# Mutating a nanobody against AP complex subunit sigma

The target is the eukaryotic AP complex subunit sigma: MTIKYVFLVSRQGKLRLSKWYTTASSVKETTKTIKEVSQLVLGRKPKQCNFIEHRDTKVVYRKYASLYFVVGVDLDDNELMIMEFIHRYVECLDRYFGNVCELDLIFHFQKAYFILDEMVMAGELQESSKKTVLRVMAQQDETESTENSERGWGDIK

The starting nanobody, numbered sequentially along its chain, is: DVQLVESGGGLVQAGGSLRLSCAASGFTSDDDPMYWGRQAPGKGREWVSGISDDGGYTYYADSVKGRFTISRDNAKNTLYLQMNNLKPEDTALYYCARLALLYNNRLYWGQGTQVTVSS

The two are predicted to dock like this:
Amino acid sequence: MTIKYVFLVSRQGKLRLSKWYTTASSVKETTKTIKEVSQLVLGRKPKQCNFIEHRDTKVVYRKYASLYFVVGVDLDDNELMIMEFIHRYVECLDRYFGNVCELDLIFHFQKAYFILDEMVMAGELQESSKKTVLRVMAQQDETESTENSERGWGDIK
Amino acid sequence: DVQLVESGGGLVQAGGSLRLSCAASGFTSDDDPMYWGRQAPGKGREWVSGISDDGGYTYYADSVKGRFTISRDNAKNTLYLQMNNLKPEDTALYYCARLALLYNNRLYWGQGTQVTVSS
């Protein structure tokens, strides 16, 4: 299972999170892919299949509330495993933030990326359970609370 | 290539006002959220305010709500922070930050502008 990218886009097409695991792509190509795939996903009707072929990539997406979760994988990858991954990611976000919304992703983006990074490493889907991910997040939050001067903003200077 | 440059800091009496600016250059899109953060002497760093890519959503830390106003002018690639009713505890180095979602998914920082509020 090789994930090429994960991005989140609003109903209005505004990008809220973007993670790319294919570092050979230029910024120009990445921007083009996001725009083209977003247009395709946002144009889908509710009864249509949640899988789209775009160039040499299988695009798997799900709508949750105001957000579209979009994942690009190899054409021969199992789209049902990717649907399960999206479900688990949404559940982790929802449990962590409490009814996750666009504002959480805009203003607490670091936590959203941290949860994603516990589930996907270098394009490889990890076997982390929801409970395991949330336990790591709780430990991270506790450490940040006790070490404010050394973290979050510790690397600004 | 990319750059953030803060300005508008200075020394001001308590109760006074300042307007900070952050000029952005080298970014390929205006679809990025932007933020203000600060670090006071001897204290940890904190997020102060944030604004979405189009300005439709804003965020303020509790300590500055009602006193600070974030805004942006995407035509000028400039972020602003209007700071009113300044207090000595607002004394800090203020940093502009930008999350480059379309460029390379990195959080970029400026060098900061000093704000000093005398009692």
């Amino acid at each position: 299972m090789t994930i090429k990218y994960v991005f989140l886009v609003s109903r209005q097409g505004k990008l809220r999170l973007s993670k790319w695991y294919t570092t050979a792509s230029s910024v120009k190509e990445t921007t083009k892919t996001i725009k083209e795939v977003s247009q395709l996903v946002l144009g889908r009707k509710p009864k249509q299949c949640n899988f789209i072929e775009h160039r040499d990539t299988k695009v798997v997406y799900r709508k949750y509330a105001s957000l579209y979760f979009v994942v690009g994988v190899d054409l021969d990858d199992n789209e049902l495993m990717i649907m399960e991954f999206i479900h688990r990611y949404v559940e982790c976000l929802d449990r962590y933030f409490g009814n996750v919304c666009e504002l959480d992703l805009i203003f607490h983006f670091q936590k959203a990326y941290f949860i994603l990074d516990e589930m996907v490493m270098a394009g490889e889907l990890q076997e982390s359970s929801k409970k395991t991910v949330l336990r790591v997040m709780a430990q991270q939050d506790e450490t940040e609370s006790t070490e404010n001067s050394e973290r979050g903003w510790g690397d600004i200077k | 290539d990319v750059q953030l440059v803060e300005s508008g800091g200075g020394l001001v009496q308590a109760g006074g006002s300042l307007r900070l600016s952050c000029a952005a250059s080298g970014f390929t899109s205006d679809d990025d959220p932007m933020y203000w953060g600060r670090q006071a002497p001897g204290k940890g760093r904190e997020w102060v305010s944030g604004i979405s890519d189009d300005g439709g959503y804003t965020y303020y830390a509790d300590s500055v709500k009602g006193r600070f106003t974030i805004s942006r002018d995407n035509a000028k690639n400039t972020l602003y922070l209007q700071m009113n009713n300044l207090k000595p505890e607002d004394t800090a180095l203020y940093y502009c930050a930008r999350l480059a979602l379309l460029y390379n998914n990195r959080l970029y920082w400026g060098q900061g502008t000093q704000v000093t509020v005398s009692s």

All structures and changes in binding described here are computed, and none has been checked by experiment.

## Trial 1: Gly50 and Ser52

The binder's CDR2 gets glutamine in place of Gly50 and glycine in place of Ser52. The starting design has no reliable docked position, so neither old residue has contacts to report.

Following these mutations, the binder is predicted to hold the target less tightly. Its placement is also uncertain, so contacts cannot explain the drop. The starting design remains the incumbent, meaning the best design so far.

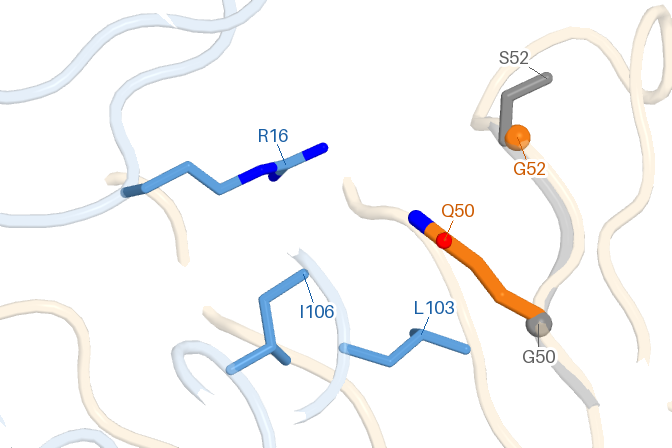
Glutamine in place of Gly50 and glycine in place of Ser52 near target Arg16, Leu103 and Ile106, with the old binder overlaid on the new pose (old side chains gray, new orange, target blue). In every panel, a dashed line is a polar contact in that particular model; the text counts only contacts that most of the models share.

## Trial 2: Leu101 and Leu102

In CDR3, proline goes in place of Leu101 and isoleucine in place of Leu102, neither of which has known partners.

Predicted binding by this variant resembles that of the incumbent. There is still no trustworthy complex to interpret, and neither mutation is kept.

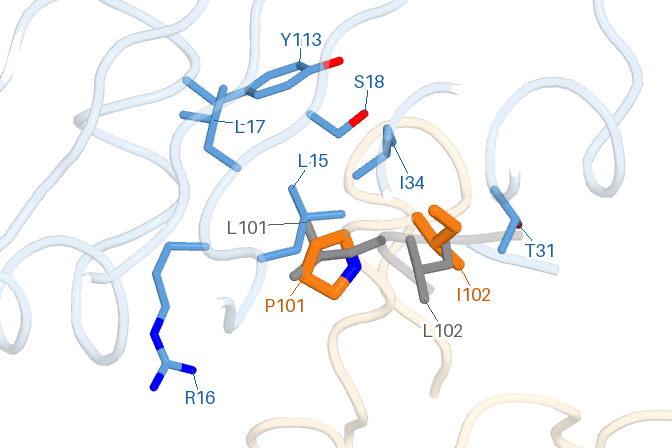
Proline in place of Leu101 and isoleucine in place of Leu102, near target Leu15, Ser18 and Tyr113.

## Trial 3: Leu102 and Asn105

The same loop gets tyrosine in place of Leu102 and phenylalanine in place of Asn105, again with no dependable prior contacts.

The prediction marks this pair as affinity-enhancing, and it becomes the incumbent. A credible pose appears: binder Tyr102 rests against target Val27 and makes a backbone hydrogen bond to Thr30, while binder Phe105 meets target Phe109 and Tyr113. The rings probably anchor the loop by burying nonpolar surface, though their contributions cannot be separated.

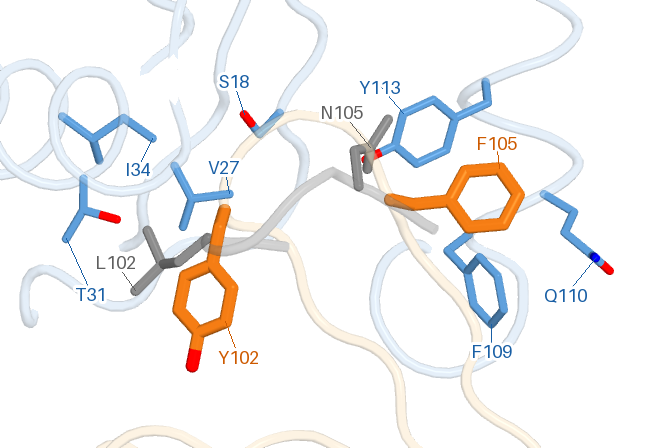
Tyrosine in place of Leu102 and phenylalanine in place of Asn105, with target Val27, Phe109 and Tyr113.

## Trial 4: Tyr35 and Tyr102

This trial puts leucine in place of Tyr35 in CDR1 and threonine in place of Tyr102. The first tyrosine hydrogen-bonds to the backbone of target Ile106 and touches Phe109; the second contacts target Val27 and Thr30.

The model suggests that this leaves affinity lower than before, so the incumbent stays. The variant no longer docks convincingly. Leucine cannot supply the hydroxyl's hydrogen bond, and both replacements offer less packing surface, so either could be responsible.

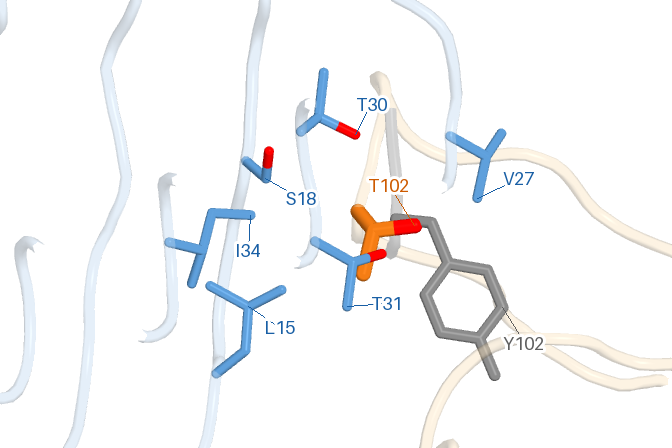
Threonine in place of Tyr102, near target Val27, Thr30 and Thr31.

## Trial 5: Asp53 and Leu107

Glutamate goes in place of Asp53 in CDR2, and isoleucine in place of Leu107 in CDR3. The aspartate forms salt bridges with target Lys14 and Arg16, and the leucine lies against target Phe109.

With these mutations, the binder is expected to bind more tightly, and both carry forward. Binder Glu53 keeps the bridge to target Arg16, while binder Asp31 takes up target Lys14. Binder Ile107 touches target Ile156 as well as Phe109, although binder Ser52 loses its packing against target Ile106. The gain may come from giving each positive charge its own acidic partner, from the added nonpolar contact, or both.

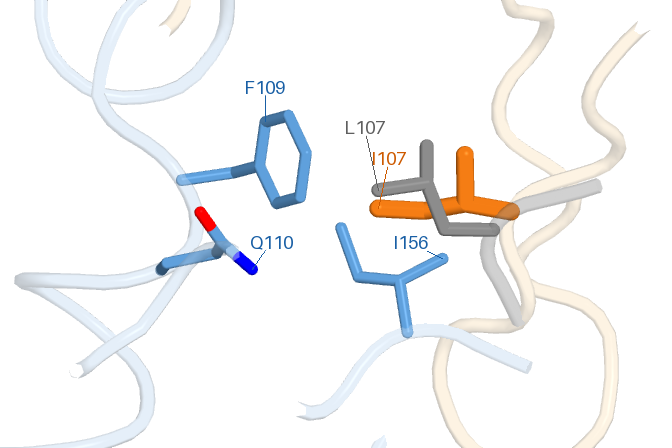
Isoleucine in place of Leu107, with target Phe109, Gln110 and Ile156.

## Trial 6: Tyr102 and Phe105

The binder gets leucine in place of Tyr102 and serine in place of Phe105. In the incumbent, the tyrosine contacts target Leu15, Thr30 and Thr31, and the phenylalanine sits against target Phe109, Gln110 and Tyr113.

Modelled binding trails far behind the incumbent's, and no reliable pose remains. Both rings from trial 3 are gone, which supports the idea that at least one is an anchor.

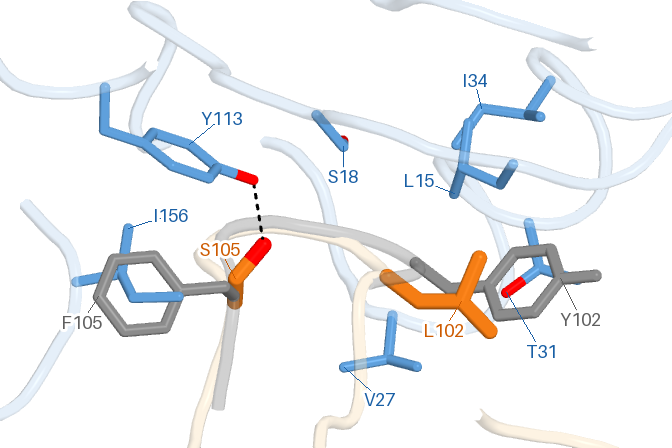
Leucine in place of Tyr102 and serine in place of Phe105, near target Leu15, Thr31 and Tyr113.

## Trial 7: Ser52 and Glu53

Tyrosine goes in place of both Ser52 and Glu53. The serine only grazes target Phe107, while the glutamate pairs with target Arg16.

This pair is computed to be strongly affinity-reducing and is dropped. The binder cannot be placed with confidence. Neutral tyrosine cannot keep the salt bridge, and two adjacent rings may also crowd CDR2.

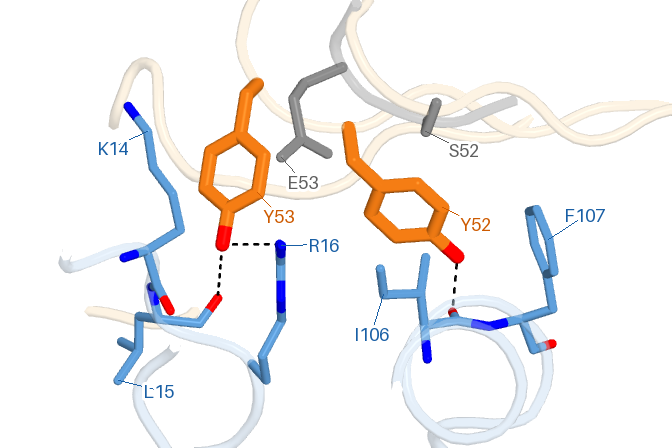
Tyrosines in place of Ser52 and Glu53, near target Lys14, Arg16 and Phe107.

## Trial 8: Leu99 and Tyr103

CDR3 gets valine in place of Leu99 and leucine in place of Tyr103. The old leucine touches target Phe109. The tyrosine lies against target Trp20 and Thr30, with a backbone hydrogen bond to Ser18.

The model puts affinity higher than before, making this the incumbent. Binder Val99 retains target Phe109, and binder Leu103 fits against target Trp20, Ser25, Ser26 and Val27. Binder Tyr102 now reaches target Ile34, and binder Asn104 bonds backbone to backbone with target Ser18, though the contact with target Ile156 disappears. The smaller side chains plausibly let the loop settle better along the target's strand.

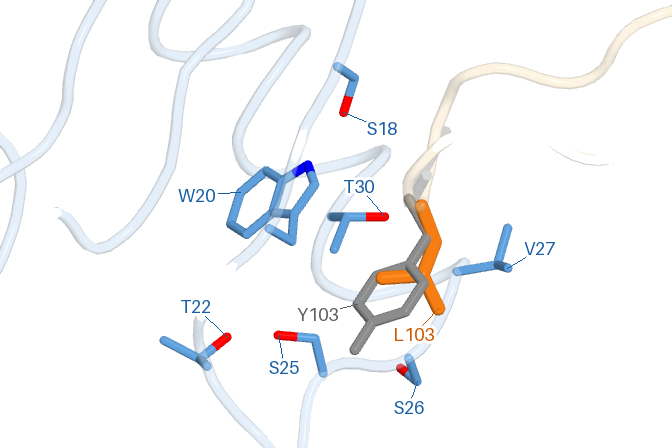
Leucine in place of Tyr103, with target Trp20, Ser25, Ser26 and Val27.

## Trial 9: Phe105 and Ile107

Serine goes in place of Phe105 and asparagine in place of Ile107. Both old residues cover target Phe109, and the phenylalanine also meets target Gln110 and Tyr113.

After these mutations, the binder is predicted to bind far less tightly, so neither is kept. Its docking becomes uncertain, probably because small polar side chains are poor partners for this aromatic patch.

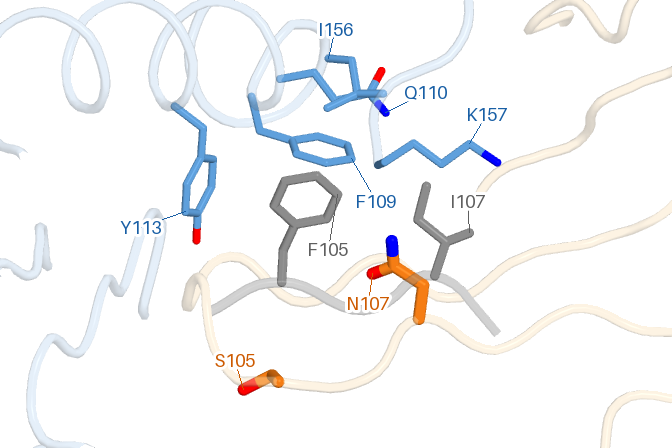
Serine in place of Phe105 and asparagine in place of Ile107, overlaid on the earlier design's pose beside target Phe109, Gln110 and Tyr113.

## Trial 10: Tyr35 and Tyr102

Here isoleucine goes in place of Tyr35 and glycine in place of Tyr102. The first tyrosine bonds to the backbone of target Ile106 and touches Phe107 and Phe109. The second rests on target Leu15, Thr31 and Ile34, with its backbone bond to Thr30.

Computed binding falls well short of the incumbent's, with no dependable pose. Likely causes are the missing hydroxyl and ring at 35 and a glycine that removes side-chain packing while loosening the loop.

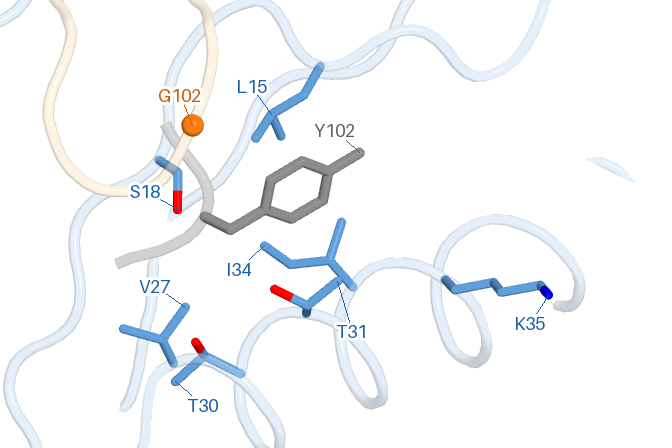
Glycine in place of Tyr102, near target Leu15, Thr31 and Ile34.

## Trial 11: Leu103 and Asn104

The binder gets threonine in place of Leu103 and tyrosine in place of Asn104. The leucine spans target Trp20 and Ser25 through Val27. The asparagine touches target Lys19 and hydrogen-bonds to the backbones of Ser18 and Trp20.

The prediction classes this pair as strongly affinity-reducing, and the incumbent stands. Threonine keeps only target Val27, while tyrosine leans on target Trp20 and bonds to the backbone of Ser25. These contacts apparently cannot repay the lost strand hydrogen bonds and leucine packing.

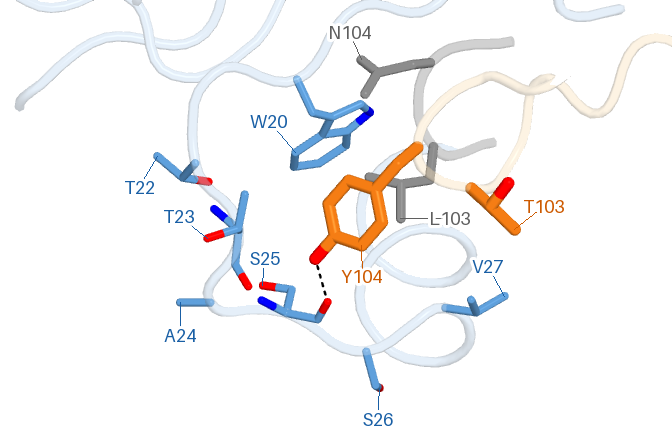
Threonine in place of binder Leu103 and tyrosine in place of Asn104, with target Trp20, Ser25 and Val27.

## Trial 12: Tyr35 and Tyr57

Valine goes in place of Tyr35, and asparagine in place of Tyr57 in CDR2. Both tyrosines contact target Ile106 and Phe107; the first also reaches target Phe109, and the second target Leu103.

The model suggests that affinity ends up far lower, so both mutations are discarded. Valine touches only target Trp153, and asparagine only target Leu103. Removing both rings seems to leave much of this hydrophobic patch poorly covered.

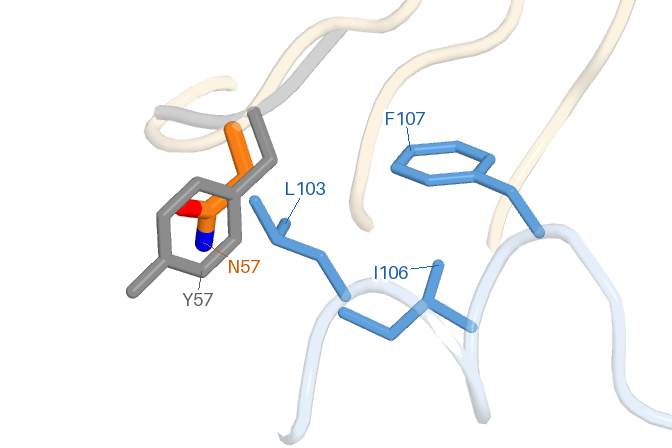
Asparagine in place of Tyr57, with target Leu103, Ile106 and Phe107.

## Trial 13: Ser52 and Leu101

This trial puts leucine in place of Ser52 and tryptophan in place of Leu101. The serine brushes target Ile106 and Phe107. The old leucine sits against target Leu15, Arg16 and Tyr113, with a backbone hydrogen bond to Ser18.

With these mutations, the binder is expected to bind much less tightly, and the incumbent stays. Binder Leu52 now contacts target Leu103, Ile106 and Phe107, but binder Tyr57 loses the latter two. The tryptophan meets target Leu15, Phe109 and Tyr113 without the Ser18 bond, and binder Tyr102 loses its bond to target Thr30. Despite gains elsewhere, including binder Trp47 against target Phe109, the added bulk appears to displace useful interactions.

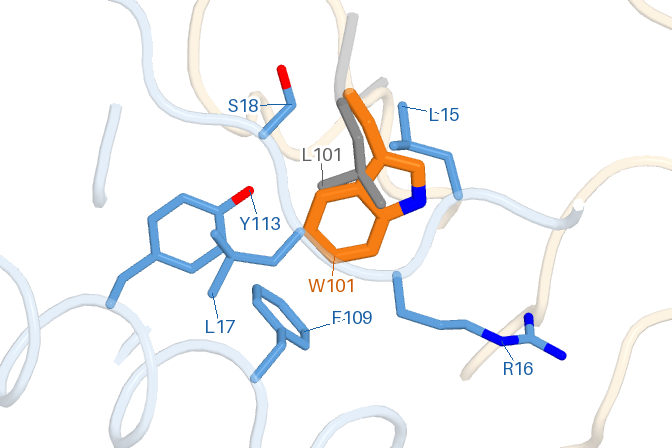
Tryptophan in place of Leu101, with target Leu15, Ser18, Phe109 and Tyr113.

## Trial 14: Tyr35 and Tyr102

Leucine goes in place of Tyr35, which contacts target Ile106, Phe107 and Phe109. Isoleucine goes in place of Tyr102, which contacts target Leu15, Thr30, Thr31 and Ile34.

Predicted binding trails that of the incumbent. The leucine retains only target Phe107, and the isoleucine rests on target Val27, Thr30 and Thr31. Binder Leu101 and Asn104 lose hydrogen bonds to target Ser18 and Trp20, respectively. Some packing appears elsewhere, but hydrophobicity alone seems insufficient to replace these tyrosines.

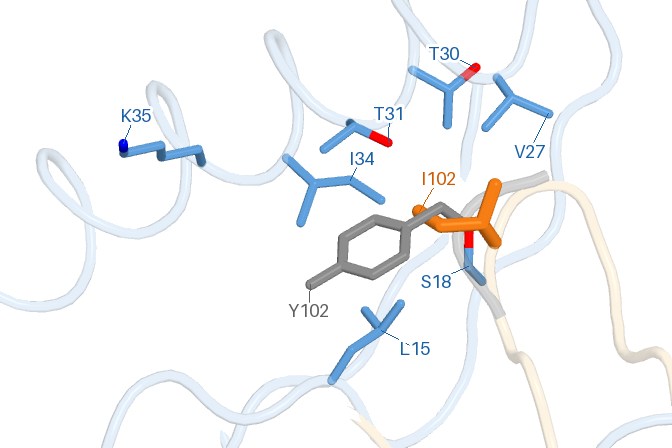
Isoleucine in place of Tyr102, with target Val27, Thr30 and Thr31.

## Trial 15: Val99 and Tyr102

Leucine goes in place of both Val99 and Tyr102, restoring the starting residues. The valine touches target Phe109, and the tyrosine target Leu15, Thr30, Thr31 and Ile34.

The pair is modelled as affinity-reducing and is not kept. Binder Leu99 still meets target Phe109, but binder Leu102 switches to target Val27 and a backbone bond with Ser18. Binder Leu103 gains a backbone bond with target Trp20 while losing Ser26 and Val27, and binder Asn104 loses its bond to target Ser18. The loop seems to slip into a less favorable alignment.

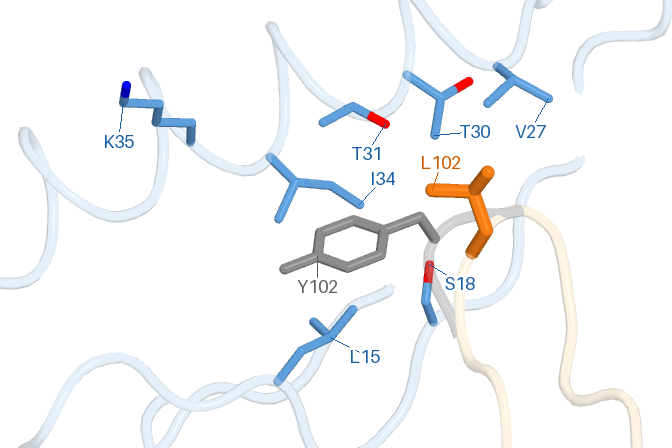
Leucine in place of Tyr102, near target Ser18, Val27 and Ile34.

## Trial 16: Tyr35 and Tyr102

Glutamate goes in place of Tyr35, the partner of target Ile106, Phe107 and Phe109. Phenylalanine goes in place of Tyr102, the partner of target Leu15, Thr30, Thr31 and Ile34.

The model leaves affinity far below the incumbent's and yields no convincing pose. A charge against the hydrophobic patch is the likelier culprit, since phenylalanine keeps the ring at 102, but the missing hydroxyl there could matter too.

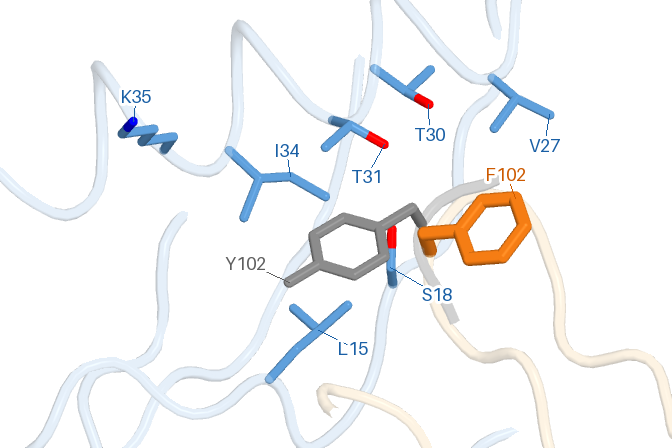
Phenylalanine in place of Tyr102, near target Leu15, Thr31 and Ile34.

## The best design and what the predictions favor

The trial 8 design is best overall, with predicted binding far better than the start's and a moderately confident interface. It carries Glu53, Val99, Tyr102, Leu103, Phe105 and Ile107.

Its sequence is: DVQLVESGGGLVQAGGSLRLSCAASGFTSDDDPMYWGRQAPGKGREWVSGISEDGGYTYYADSVKGRFTISRDNAKNTLYLQMNNLKPEDTALYYCARVALYLNFRIYWGQGTQVTVSS

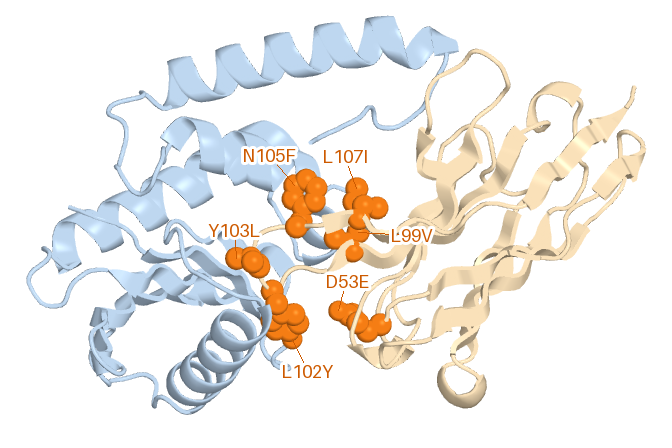
The whole final complex, with the target pale blue, the binder pale orange and side chains that differ from the start as orange spheres.

Every trial changes two residues, so preferences at single positions are inferences. The predictions favor covering the target's hydrophobic patch of Leu103, Ile106, Phe107, Phe109 and Tyr113. On the binder, that means tyrosines at 35 and 57, phenylalanine at 105, and compact aliphatic residues at 99 and 107. Tyrosine suits position 35 because it offers both a ring and a hydrogen bond.

They also favor a CDR3 that hydrogen-bonds along the target strand from Ser18 to Trp20. Binder Leu101 and Asn104 supply those bonds, while binder Tyr102 and Leu103 pack against the neighboring surface. An acidic residue at binder position 53 complements target Arg16.

The predictions argue against small polar or charged replacements over the hydrophobic patch, aliphatic substitutes for the binder's Tyr35 and Tyr102, and extra bulk at binder positions 52, 101 and 104, where new contacts can come at the expense of existing packing and hydrogen bonds.